Mutating a nanobody against GDP-mannose pyrophosphatase

The target was GDP-mannose pyrophosphatase from Pseudomonadota: MSAEIKTLATKEIYRNRWMALKEDRVQRADGSEGIYSVVEKGDFVVIIPLHNDEIFVVEQFRYPLGVRTIELPQGSWETSPTAAPEEVAAGELREETGLRAGKLEYVGYQKLAQGYSAQGYHIYLATELTHSGQQLDEEEYGLTVKKMKIADFRALILEGGN

The starting nanobody, numbered sequentially like the target, was: DVQLVESGGGLVNPGGSLRLSCAASGRTSSIKIVGWFRQAPGKEREFVVAIWRSGATIDAVSLEGRFTISRDNAKNTVYLQINSLRPEDTAVYYCASSDTNVLSSSTDPGGMNYWGQGTLVTVSS

Modelled complex:
């Protein structure tokens, strides 16, 4: 089966330990040629830590945005490159929030920025939560934990608030 | 500009309750979040609770159950109900607002656009 857009050549522009940038020359079905800039970055996990009707969220400074953000706990395979996604989710939950989940349930997978990257994220629902203490990475400096009702979180998302 | 004025502080006995008010004036339609912060003597200012225009709330984990935020849109006023007061709740309580409507709007002091002057709550020991 022919691809809708064929890759003619690939050139790596930049690479570090977190990402690579490549530039692909492509050909479309009508024979026209173009360029795509693609960011290669590994998938990550997102965790929804739920207790009764409340979720635990984290707040941290996001350098590319220049502001602190309120987010679901999340993390990647950076320190555990061969771990299963569930293991990464459990580890990141504990490190960022100090919580252990008695139950982790896979919810799904979502692409993040498919216009220029294939990166996606796995989503886990974490329940039966207990405390065990935080262990933050250097990139997580200043990270704090908050909680809010899940219905409130949903309402903010549906209103376009985030 | 937005002006925020706190009221309702004072001296209270342990175990008592107090309701703080934060009255907003000026460009109140721009307000997306109103938050309460507090600063005890010799301590850094800390987040307590906040409320979005929609009525959604977010709480500091350590204060669960004793601090309740609510608001009256008709009066452009946000309230902080503090129950079961303890001496460690002694602090200046500040109201703050942000014009940013996203979860990226911080409940951290650095993310707030406008601040009130504060109201002192003293819990006798």

All structures and binding outcomes described here were computed, not measured.

1. The mutation D59→W, in the binder's CDR2, was predicted to strengthen binding. The aspartate had sat near the like charge of target E54. Tryptophan kept the backbone hydrogen bond with target K147 and also packed against that residue, so relief of repulsion and added packing may both have helped. Elsewhere, binder D108 traded packing on target R68 for a salt bridge with K146, and binder V61 lost contact with target K147. This design became the template, the running best on which the next step was built.

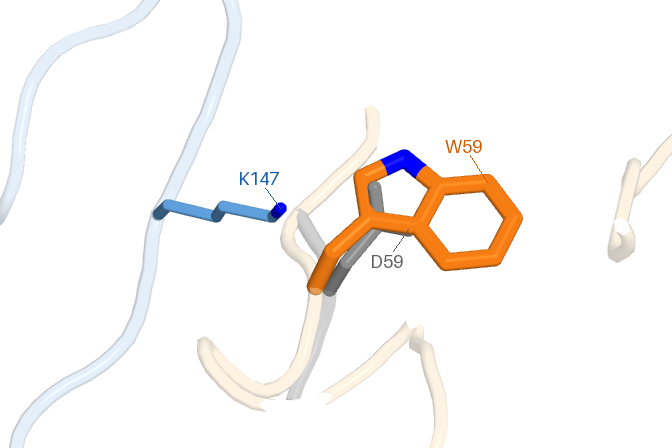
D59→W beside target K147, with the old side chain gray, the new one orange and target residues blue. These views use one predicted model apiece and draw its polar contacts as dashes; the text counts only contacts that most of the models share.

2. With A56→Y in CDR2, computed binding went down sharply. Alanine had rested against the target's helical residues D152 and L156, whereas the tyrosine variant could not be placed with confidence. The ring was probably too large for the space.

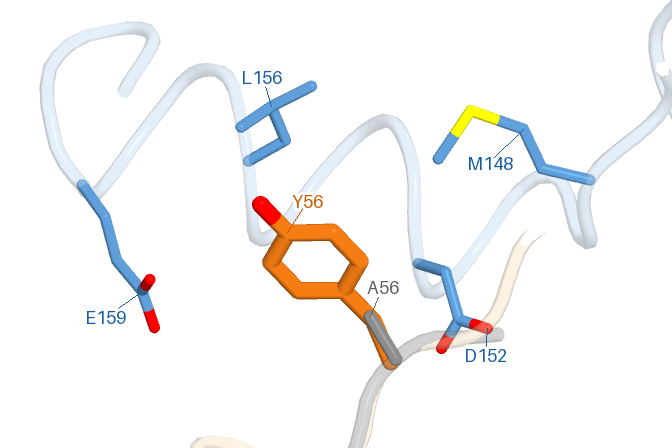
A56→Y with target M148, D152, L156 and E159.

3. S98→G in CDR3 was predicted to be advantageous and entered the template. Neither serine nor glycine touched the target consistently, so the contacts did not explain the gain.

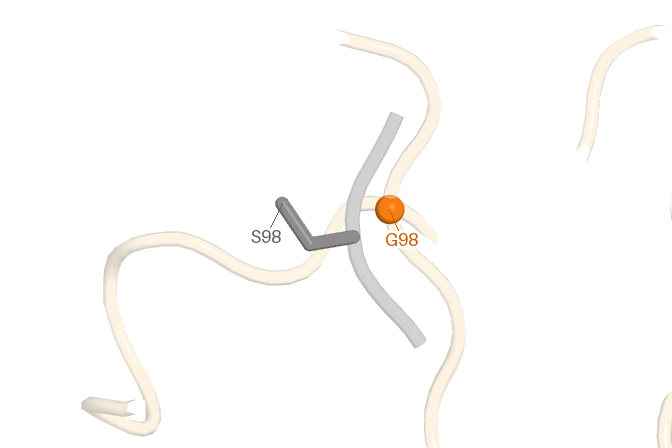
S98→G, with no target residue near enough to draw.

4. Predicted affinity decreased with L103→I + T107→D in CDR3. Leucine had packed against target G160 and G161, while isoleucine only grazed R68. Threonine's hydrogen bonds to target E59 and K146 gave way to a marginal contact with T144, perhaps because E59 repelled the aspartate. Binder V102 also lost contact with target L156. Neither mutation could be blamed individually.

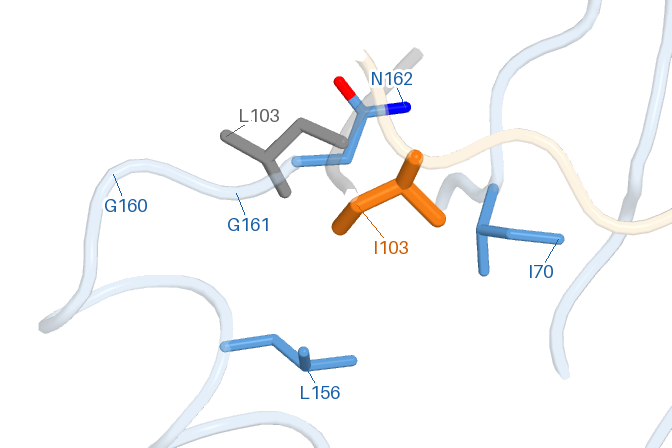
L103→I with target I70, L156, G160, G161 and N162.

5. A56→G in CDR2 was inferior to the template by the score. Without the methyl group, packing against target D152 and L156 shrank to a faint touch on D152. Together with step 2, this suggested a snug site that alanine filled, glycine left empty and tyrosine overfilled.

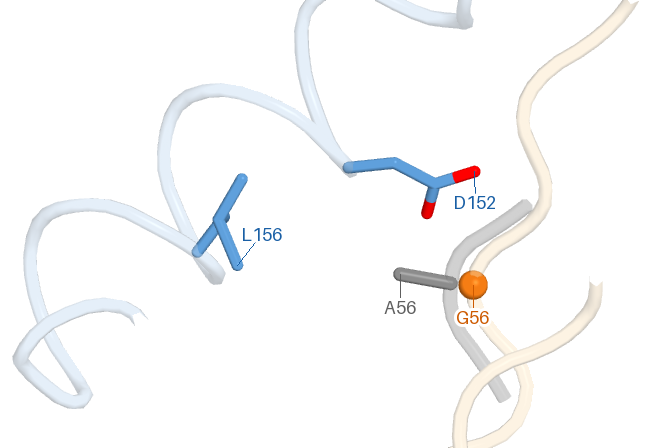
A56→G next to target D152 and L156.

6. W52→Y in CDR2 was predicted to weaken binding. Tryptophan had spanned target I70, M148 and L156, but tyrosine reached only L156. The smaller, more polar ring apparently covered too little of this hydrophobic patch.

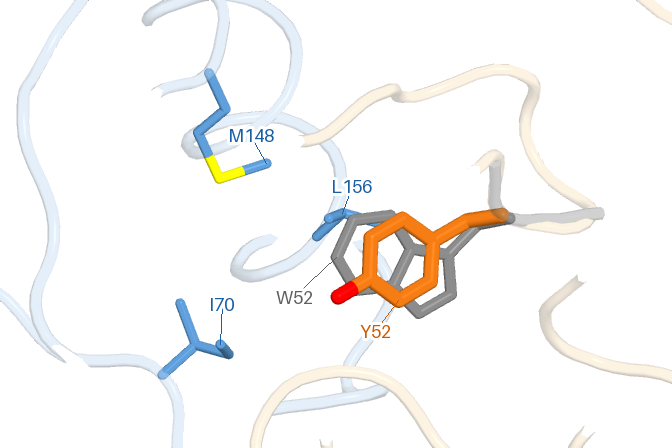
W52→Y with target I70, M148 and L156.

7. K32→R + S105→G, in CDR1 and CDR3 respectively, left computed binding about level. Arginine hydrogen-bonded to target N162, where lysine had made no lasting contact. Glycine formed a backbone hydrogen bond with target R68, where serine had only brushed R68 and I70. Binder L103 also gained packing on target I157. The extra contacts brought no clear benefit, and the pair was not kept.

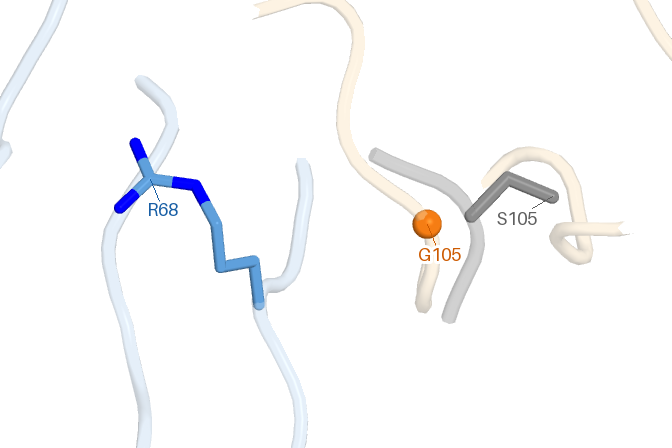
S105→G beside target R68.

8. I58→K in CDR2 was predicted to be severely damaging. Isoleucine had nestled against target I70, K146 and M148, and no reliable binding arrangement emerged with lysine. A likely cause was the cost of burying a positive charge among hydrophobic side chains and next to another lysine.

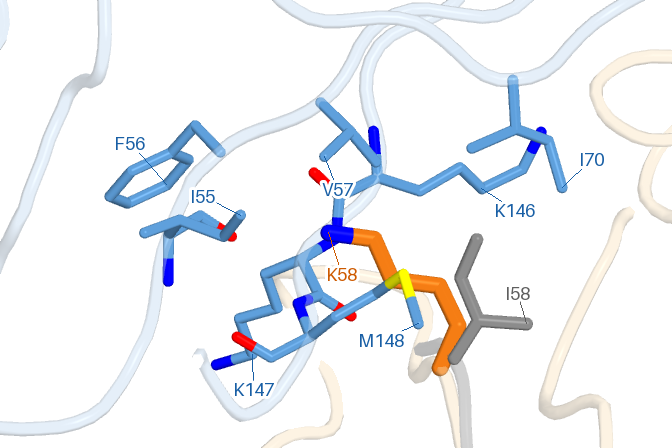
I58→K laid onto the template's pose, with nearby target residues including I70, K146 and M148.

9. K32→Y in CDR1 was predicted to be tolerated, without a gain, and the template stayed as it was. Neither side chain held a steady contact with the target, consistent with a peripheral position.

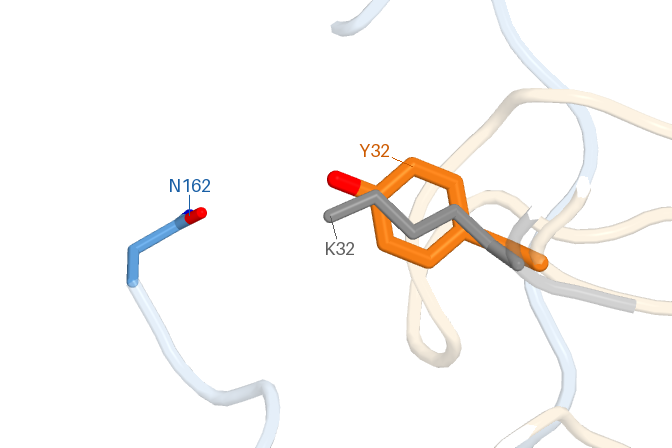
K32→Y with target N162.

10. Predicted affinity hardly changed with D108→H in CDR3. Aspartate had formed salt bridges with target R68 and K146 but lay near the negative E59. Histidine retained packing on R68 and made a backbone hydrogen bond to E59. The lost attraction and the lost repulsion may have cancelled.

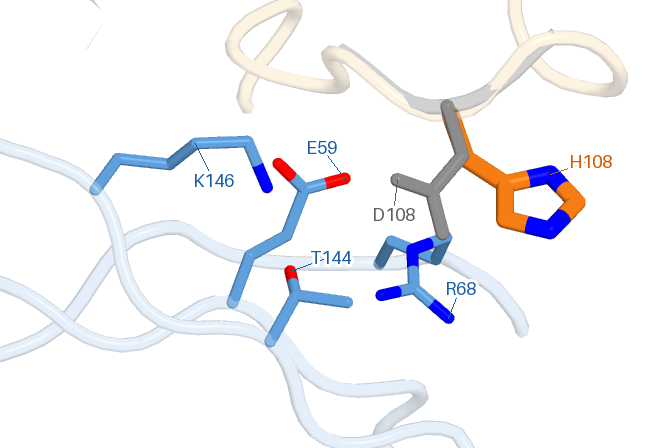
D108→H among target E59, R68, T144 and K146.

11. D108→V, at the same CDR3 position, was on a par with the template by the score. Valine gave up the salt bridges but still packed on target R68, and binder L103 gained contact with target L156. The charge at binder position 108 thus seemed dispensable, although neither replacement was carried forward.

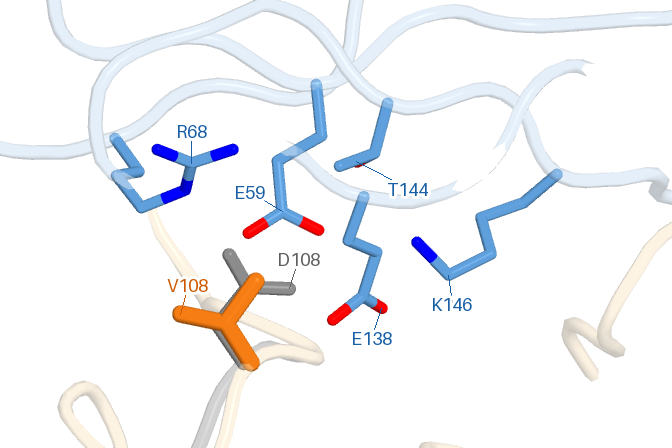
D108→V with target residues including E59, R68 and K146.

12. V102→Y + S106→T in CDR3 made little difference to computed binding and was not retained. Tyrosine kept valine's packing on target L156 and G161, lost the backbone hydrogen bond with G161, and added packing and a hydrogen bond at E159, possibly an even trade. Threonine, which shares serine's hydroxyl, preserved the hydrogen bond to target E59 and the packing on R68.

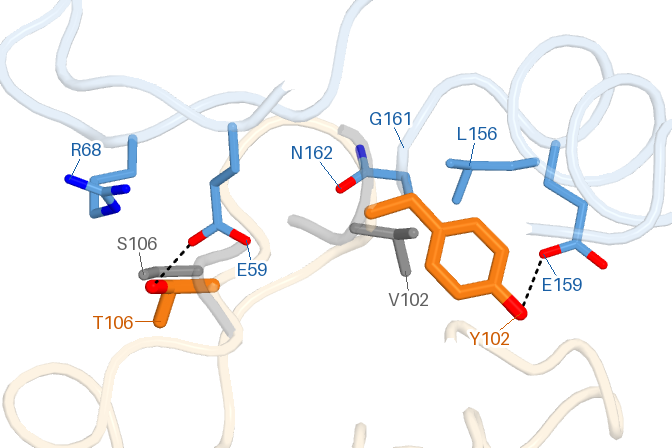
V102→Y + S106→T with target residues including E59, R68, L156, E159 and G161.

13. S104→K in CDR3 was predicted to be neutral, leaving the template unchanged. Both residues lay against target V67, and lysine's charged tip may simply have remained in solvent.

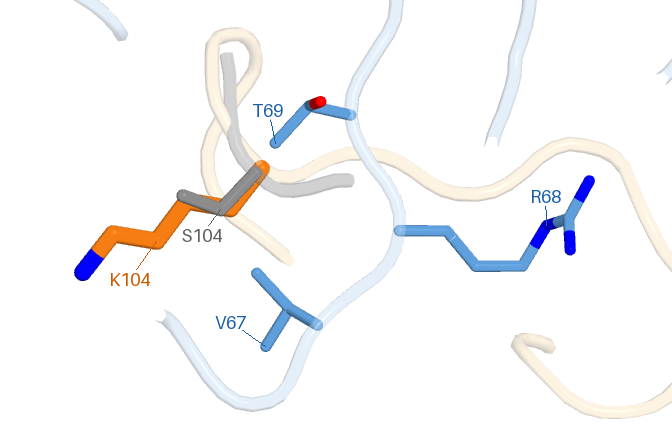
S104→K alongside target V67, R68 and T69.

14. Predicted affinity increased with N101→P + V102→Y in CDR3, and both joined the template. Asparagine had skimmed target G160 and G161, while proline made no stable contact. Tyrosine packed on target E159 and G160, replacing valine's contacts with L156 and G161, and binder L103 gained packing on target F153 and L156. Proline may have stiffened the loop in a shape that seated L103 better. However, it was never tested alone, and tyrosine had a different partner in step 12, so the credit belonged to the pair.

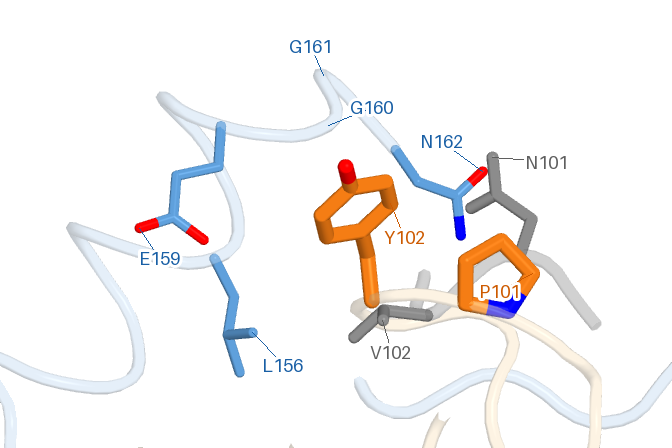
N101→P + V102→Y with target L156 and E159 through N162.

15. Computed binding went down with T107→L in CDR3. Leucine kept the backbone hydrogen bond to target E59, but replaced threonine's side-chain hydrogen bonds to E59 and K146 with packing on those residues and I70. Binder L63 and S106 lost their hydrogen bonds to target K147 and E59 respectively, while binder W59 gained contact with target E54. Hydrophobic bulk seemed a poor substitute for a hydroxyl between charged residues.

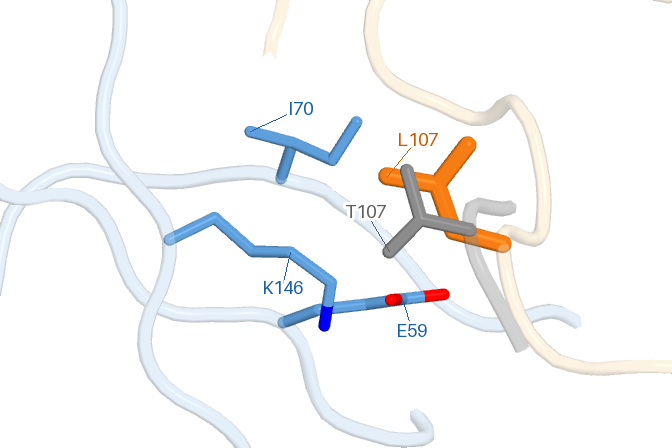
T107→L among target E59, I70 and K146.

16. L103→F in CDR3 was predicted to be damaging. Leucine had packed against target I70, F153 and L156 and shared a backbone hydrogen bond with I70. Phenylalanine lay against target T69 instead, suggesting that the rigid ring did not fit leucine's site. Binder Y102 also shifted its packing from target E159 to L156.

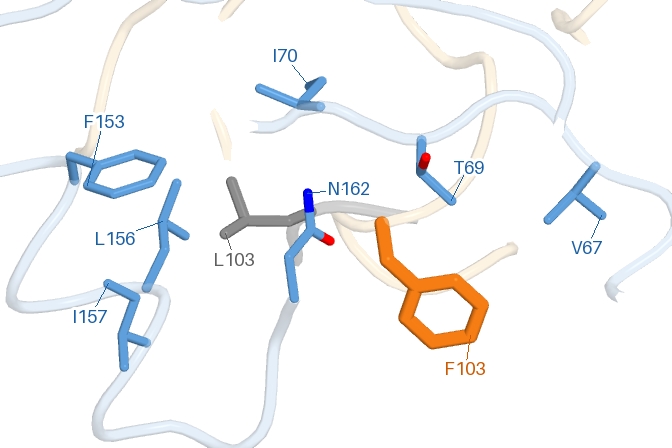
L103→F with target residues including T69, I70, F153 and L156.

The best design came from step 14 and carried D59→W + S98→G + N101→P + V102→Y. It was far superior to the starting nanobody by the score, and its interface was modelled with confidence.

Its sequence was: DVQLVESGGGLVNPGGSLRLSCAASGRTSSIKIVGWFRQAPGKEREFVVAIWRSGATIWAVSLEGRFTISRDNAKNTVYLQINSLRPEDTAVYYCASGDTPYLSSSTDPGGMNYWGQGTLVTVSS

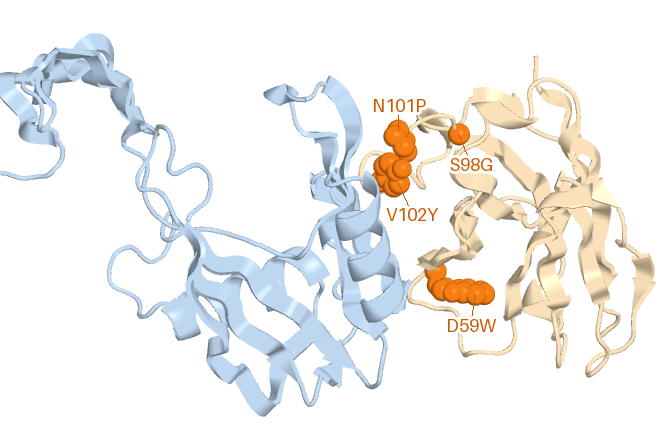
The final complex, with the target pale blue, the binder pale orange and side chains that differ from the start as orange spheres.

The predictions favored a closely fitted hydrophobic core. On the binder, this meant a broad W52 over target I70, M148 and L156, an uncharged I58 against target I70, K146 and M148, a small A56 against target D152 and L156, and an aliphatic L103 reaching target I70, F153 and L156. Binder framework residues F47 and V61 extended the packing around target K146.

Around that core, the predictions favored small hydroxyl side chains at binder positions 106 and 107, facing target E59, and tryptophan over aspartate at binder position 59. They also favored G98 and the P101 and Y102 pair in CDR3. Backbone hydrogen bonds tied binder T57 to target D152, binder W59 and L63 to target K147, and binder L103 to target I70, while binder positions 32, 104, 105 and 108 tolerated the changes tried. The predictions argued against resizing the binder's core side chains, placing a charge at position 58, putting acids near target E54 or E59, and trading the hydroxyl of binder T107 for bulk.